The site on this tail protein from Alphaproteobacteria poses a mixed chemical problem. Its strands and loops present nonpolar side chains that favor burial, alongside backbone groups and acidic residues that need partners if they give up water. The binder is a nanobody, numbered sequentially along its chain, as is the target. All structures and binding changes here are computed predictions, not observations.

Target sequence, possibly a single domain: MITPGRLDLTVQRWSPFDYTIQLPVGIDFTGATAAMQARLYRDAPGEPILSLVNASSAGQGLSFTTETTDDIATSFLRIRINETTAEAILLNAGKAGADVVLAYDIHITGGGFAKTRWYEGALIVRAGATQ

Starting nanobody: QVQLQESGGGSVQAGGSLKLSCAASGRTLSDYFIGWFRQAPGQDREFVATILESGSTVYADSVKGRFTISRDNAKNTGYLQMNSLKPEDTAVYYCAASPPRRVSSGKALVYWGQGTQVTVSS

This is the structural model for those sequences.
Amino acid sequence: MITPGRLDLTVQRWSPFDYTIQLPVGIDFTGATAAMQARLYRDAPGEPILSLVNASSAGQGLSFTTETTDDIATSFLRIRINETTAEAILLNAGKAGADVVLAYDIHITGGGFAKTRWYEGALIVRAGATQ
Amino acid sequence: QVQLQESGGGSVQAGGSLKLSCAASGRTLSDYFIGWFRQAPGQDREFVATILESGSTVYADSVKGRFTISRDNAKNTGYLQMNSLKPEDTAVYYCAASPPRRVSSGKALVYWGQGTQVTVSS
Repeated sequence: MITPGRLDLTVQRWSPFDYTIQLPVGIDFTGATAAMQARLYRDAPGEPILSLVNASSAGQGLSFTTETTDDIATSFLRIRINETTAEAILLNAGKAGADVVLAYDIHITGGGFAKTRWYEGALIVRAGATQ
Repeated sequence: QVQLQESGGGSVQAGGSLKLSCAASGRTLSDYFIGWFRQAPGQDREFVATILESGSTVYADSVKGRFTISRDNAKNTGYLQMNSLKPEDTAVYYCAASPPRRVSSGKALVYWGQGTQVTVSS
């Protein structure tokens, strides 16, 4: 059983978010599926404030790439959030000018694992001045 | 820059045990993955085990139940306890360390040790 890694993420409003995680060397996540949701608090009912699933590497969502060196695979998980999605988060959950702090986790199915929570933490949405 | 040095290899009879060490210098590895890989002559390097920064462990099926990976962050050292050794475990064993949460440009960052020989006689 995997204990989720703690990873706090910061999304700057008014710009896209693009964050790539190097996964453990030697475990091949090619073709893995993933989901990431953010909510006001863990197990908050209703629709998540943010919901990402697999997408192409150029689109909003989660994507995997794998590099092979000397027959050793290393996979990467890319997390992409469009600026319009980040802008929308604060409309319903934040005070004017304040950061919004959400609880999130990432489930991955792949690399020889059934659906497993690999990462969890805070998703911090920072207010900005330039729009 | 990270430097890794393996030790603890040697010769042992089948059914025996060895404990490998991977001492790191240059950077504290408490938030890195630490992994063990092995390469037999004429074969590709293969995954053996990894220990995550969280302490969770992953093993190759061929070693599961026989090998135990661990780490001591105070000593900046990873370990591989190898029990019930078989002749097919004979290989050069390599330690590797890599960051789990770094933003990368799609290139893997992996530091490798120089390897330590393990020989298991029938």

At the start, the binder's CDR2 lies against the target's N-terminus, and F33 in CDR1 rests on target L23 and P24. Framework residues F37, R45 and F47 together cover target V25, G26 and I72, while CDR3 reaches Q22, V25, E67 and T74. Each candidate makes one change to the current lead, initially this design.

The first change is S to G at position 56, and predicted binding worsens sharply. This CDR2 serine packs against target I2 and hydrogen-bonds to T3, including its backbone. Glycine removes the hydroxyl and makes the loop more flexible, and either could matter. The candidate has no reliable docked structure, so the cause remains an inference.

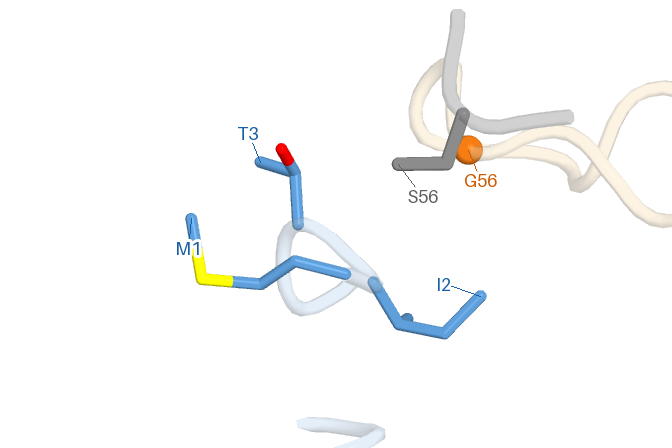
S to G at position 56, overlaid on the earlier design's pose near target M1, I2 and T3, with the old side chain gray, the new one orange and target residues blue. Here and below, any dashes link polar atoms that lie close in one sampled model; only those that persist from model to model count as bonds in the text.

The binder with P to Y at position 100 is predicted to match the current lead. The CDR3 proline only grazes target I21, Q22 and Y119, whereas tyrosine packs against Y119. That aromatic contact brings no net gain, and proline stays.

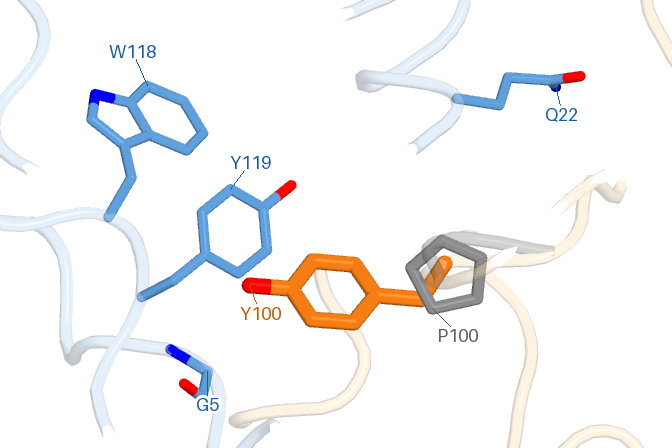
P to Y at position 100, with target G5, Q22, W118 and Y119.

For the variant with A to I at position 108, the modelled interface binds worse. This CDR3 alanine sits against target T74 and donates or accepts a backbone hydrogen bond with E67. Isoleucine keeps T74 and reaches F76, but the E67 bond disappears, as does a distant bond from binder S56 to T3. The branched side chain may shift the binder's seating, and alanine is retained.

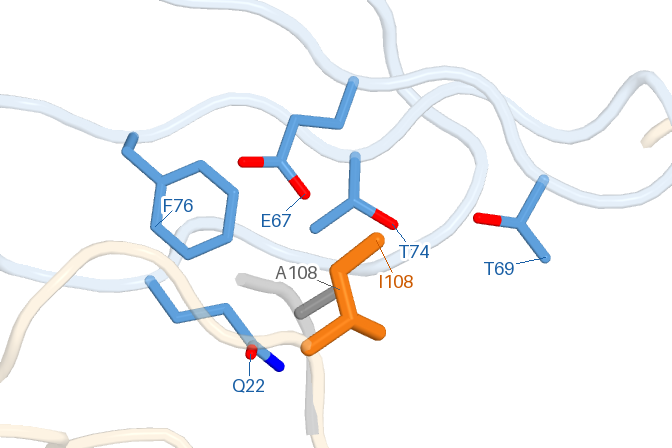
A to I at position 108, with target Q22, E67, T74 and F76.

Changing K to R at position 107 leaves predicted binding steady. Both CDR3 side chains merely brush target Q22, E67 and F76. The swap preserves the positive charge and makes no salt bridge to E67, so there is little to separate them. Lysine remains.

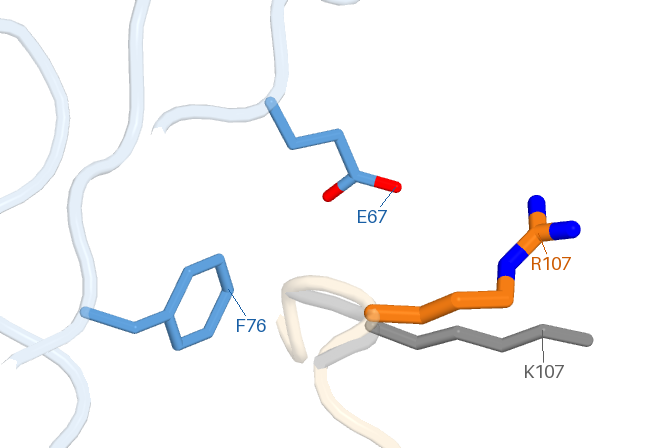
K to R at position 107, with target E67 and F76.

The candidate with L to A at position 52 falls far short of the current lead in predicted binding. In CDR2, leucine lies against target I2 and P24, linking two nonpolar parts of the site. Alanine is probably too short to fill that space, although no dependable pose emerges to show it. Leucine is kept.

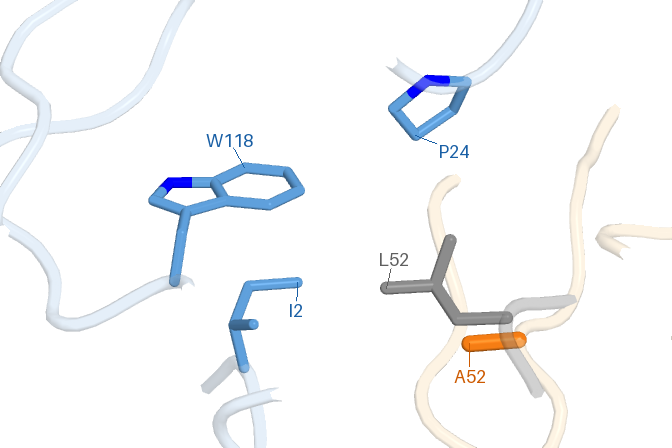
L to A at position 52, overlaid on the earlier design's pose near target I2, P24 and W118.

With G to T at position 106, the interface is expected to bind no differently. The CDR3 glycine has only glancing contact with target E67 and F76. Threonine packs against F76, while binder S56 loses a hydrogen bond to T3. These effects may cancel or may both be minor, and the starting design remains the current lead.

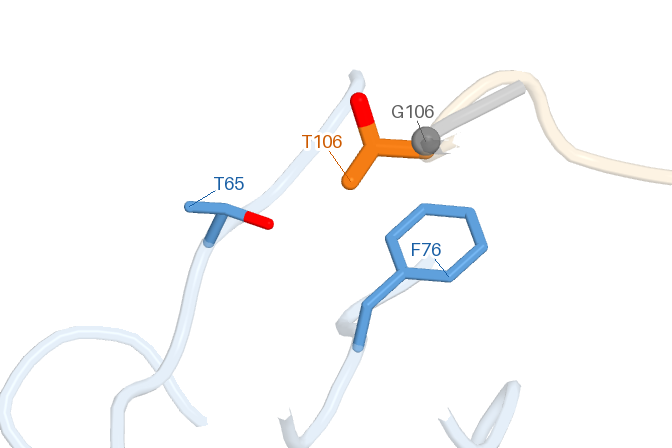
G to T at position 106, with target T65 and F76.

Next comes R to W at position 101, and predicted binding improves. The CDR3 arginine skims target R6, L7, Y19, I21 and Q22, and tryptophan makes similarly light contact along Y19 to Q22. The clearer difference is next door, where binder R102 gains a backbone-to-backbone hydrogen bond with T20. Tryptophan may help the loop settle against this strand, and removing a positive charge near R6 could also contribute. This candidate becomes the current lead.

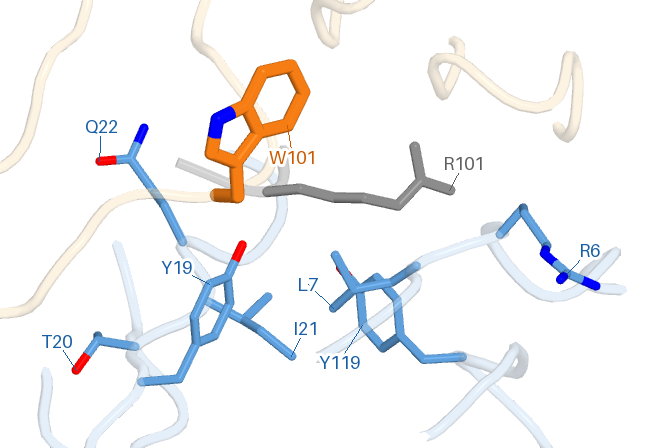
R to W at position 101, with target R6, L7, Y19, T20, I21 and Q22.

The binder with V to I at position 110 ties the current lead in the predictions. Either CDR3 residue packs against target V25. The extra carbon finds no new partner, suggesting that valine already suffices, and the change is dropped.

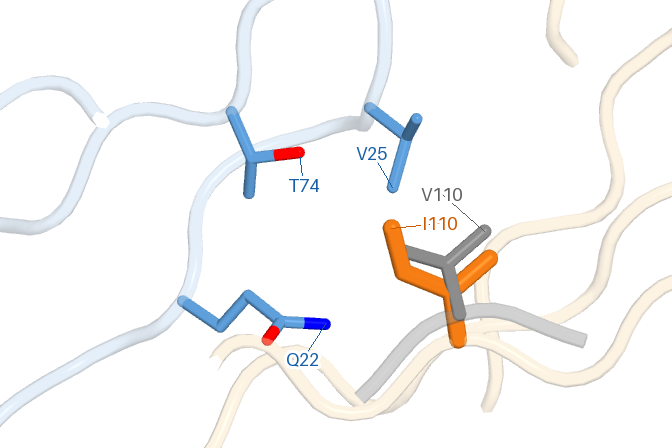
V to I at position 110, with target Q22, V25 and T74.

For F to Y at position 33, the computed interface binds better. The CDR1 ring keeps its packing against target L23 and P24, and the residue now hydrogen-bonds to Y119 and the backbone of Q22. Tyrosine likely suits this spot because its hydroxyl finds polar partners at the edge of a nonpolar contact. The change joins W101 in the current lead.

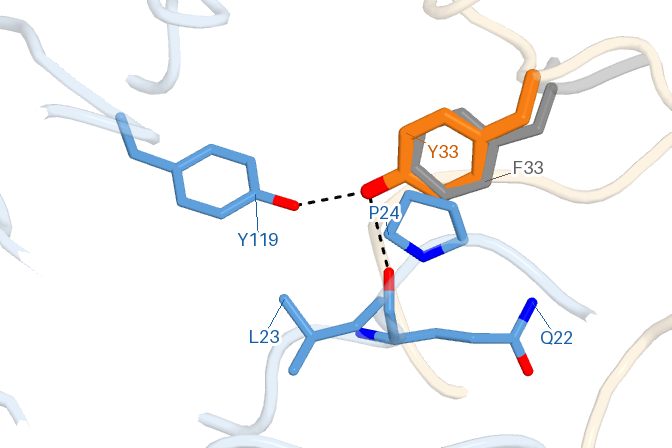
F to Y at position 33, with target Q22, L23, P24 and Y119.

After a change of L to N at position 109, predicted binding holds. This CDR3 residue bonds to target Q22 through its own backbone, which asparagine does as well as leucine. Elsewhere, binder R102 loses its bond to T20 and binder A108 loses contact with F76, without evident cost. That cautions against crediting the T20 bond alone for the gain from W101. Leucine stays.

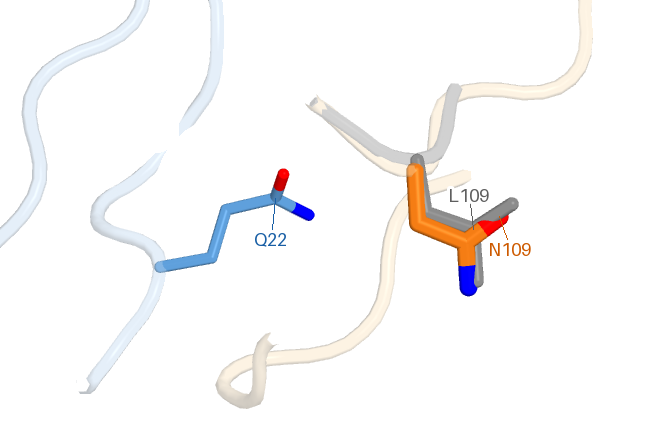
L to N at position 109, with target Q22.

The candidate with P to D at position 99 is computed to bind about as well as the current lead. The CDR3 proline's backbone hydrogen bond to target Q22 gives way to faint contact. Binder Y33 also loses its Q22 bond, R102 its T20 bond, and L52 its packing on target W118. In exchange, binder F47 reaches I27, and W101 packs against L7 and forms a backbone bond to Y19. The rearrangement appears to break even and is not carried forward.

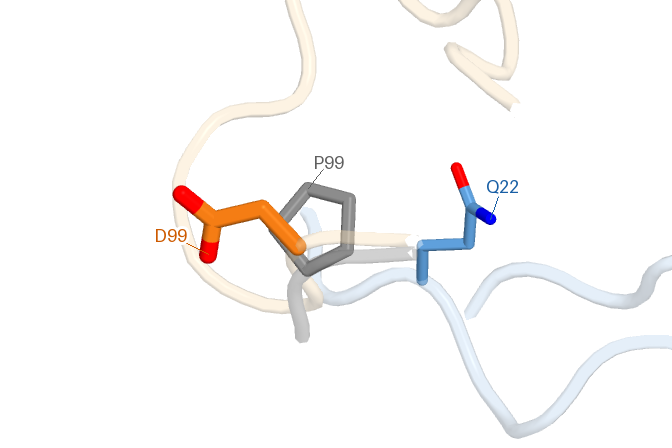
P to D at position 99, with target Q22.

With E to Y at position 53, the interface gains in predicted binding. The CDR2 glutamate scarcely reaches target G5 and Y119. Tyrosine packs against G5 and R6 and hydrogen-bonds to the R6 backbone. A flat ring can lie close to a glycine, and it plausibly gains more here than a carboxylate that makes no salt bridge. The current lead now carries Y33, Y53 and W101.

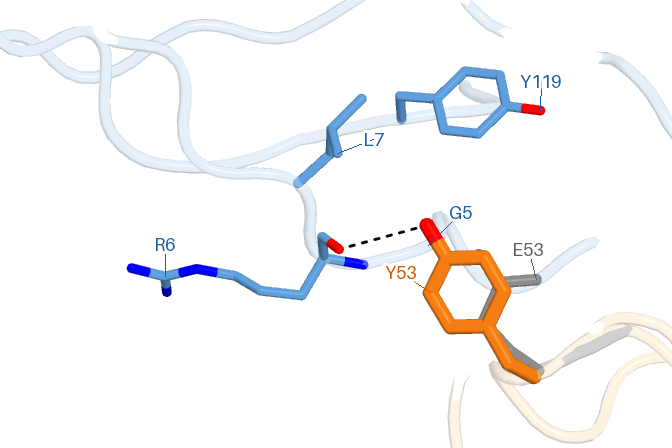
E to Y at position 53, with target G5, R6, L7 and Y119.

The change of L to N at position 109 returns in this new background, and predicted binding again holds. The backbone bond to target Q22 persists, consistent with a contact that depends little on which of these side chains is present. The current lead is unchanged.

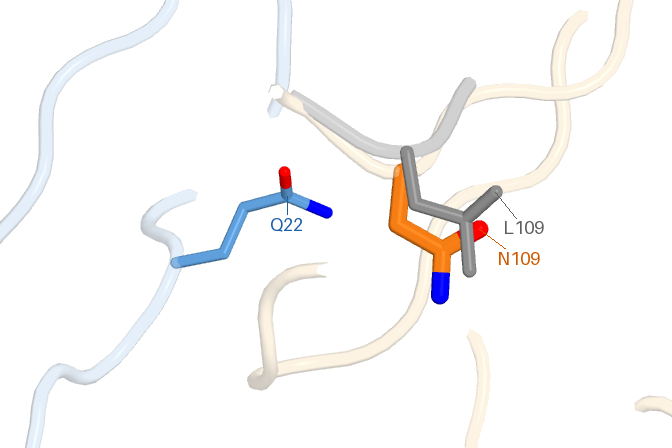
L to N at position 109 in the Y53 background, with target Q22.

The binder with P to E at position 99 is predicted to underperform the current lead by a wide margin. Its backbone bond to target Q22 survives, and binder W101 even gains packing against Y19, so the contacts do not explain the drop. Neither negative charge nor loss of proline is a sufficient explanation, since aspartate was tolerated, albeit before Y53 was added. Proline is retained.

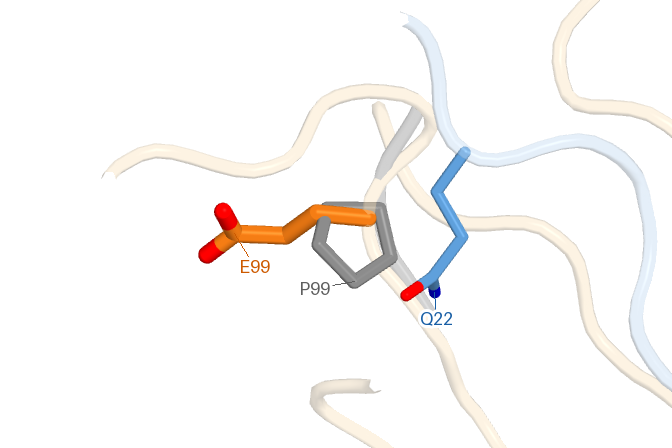
P to E at position 99, with target Q22.

For G to D at position 106, the modelled interface binds much as before. Like glycine, aspartate only grazes target E67, probably too loosely for the like charges to matter. The change is set aside.

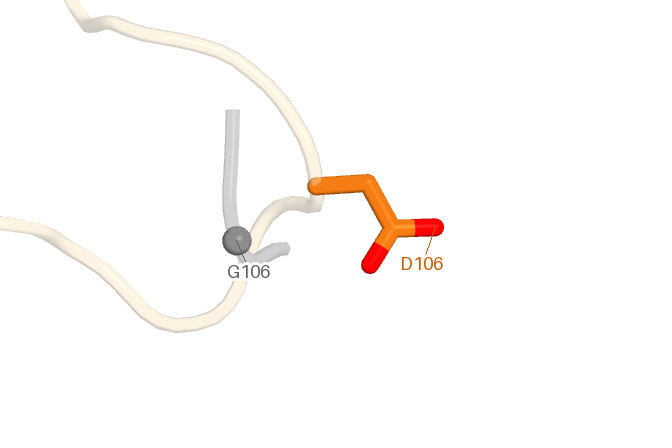
G to D at position 106, with no target residue close enough to be drawn.

Changing G to S at position 106 also leaves expected binding level. Serine has the same marginal contact with target E67. Together with threonine and aspartate, it suggests a peripheral position that accepts small polar residues without rewarding them. Glycine stays.

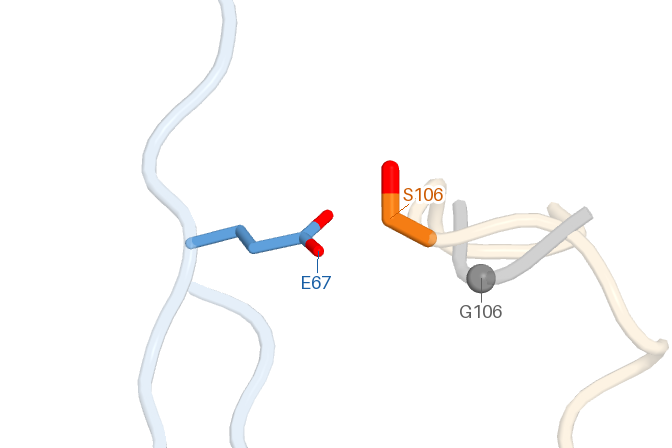
G to S at position 106, with target E67.

The best design overall combines R to W at position 101, F to Y at position 33 and E to Y at position 53. It is predicted to bind far better than the start, with a confidently modelled interface.

Final nanobody: QVQLQESGGGSVQAGGSLKLSCAASGRTLSDYYIGWFRQAPGQDREFVATILYSGSTVYADSVKGRFTISRDNAKNTGYLQMNSLKPEDTAVYYCAASPPWRVSSGKALVYWGQGTQVTVSS

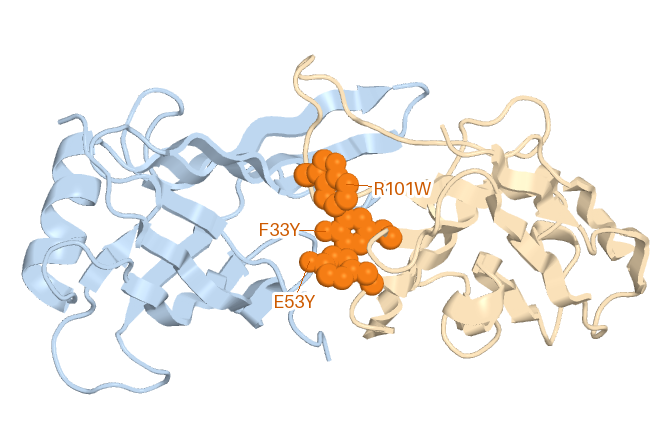
The final complex, with the target pale blue, the binder pale orange and the side chains that differ from the start as orange spheres.

The predictions favor a binder that combines nonpolar packing with hydrogen bonds to the target's backbone. In CDR2, that means leucine at 52 against target I2, P24 and W118, serine at 56 beside T3, and tyrosine at 53 over G5 and R6. Position 33 favors a ring on L23 and P24 with a hydroxyl for Q22 and Y119. In CDR3, tryptophan is preferred to arginine at 101, in a loop whose backbone pairs with target T20 and Q22. Binder R102 forms a salt bridge with E67 in the final model, though its contribution is untested, as is that of the framework contacts around V25, G26 and I72.

Binder positions 100, 106, 107, 109 and 110 tolerate the substitutions tried but show no predicted gain. The predictions argue against trimming the side chains at 52 or 56, placing a bulky branched residue like isoleucine at 108, or putting glutamate at 99.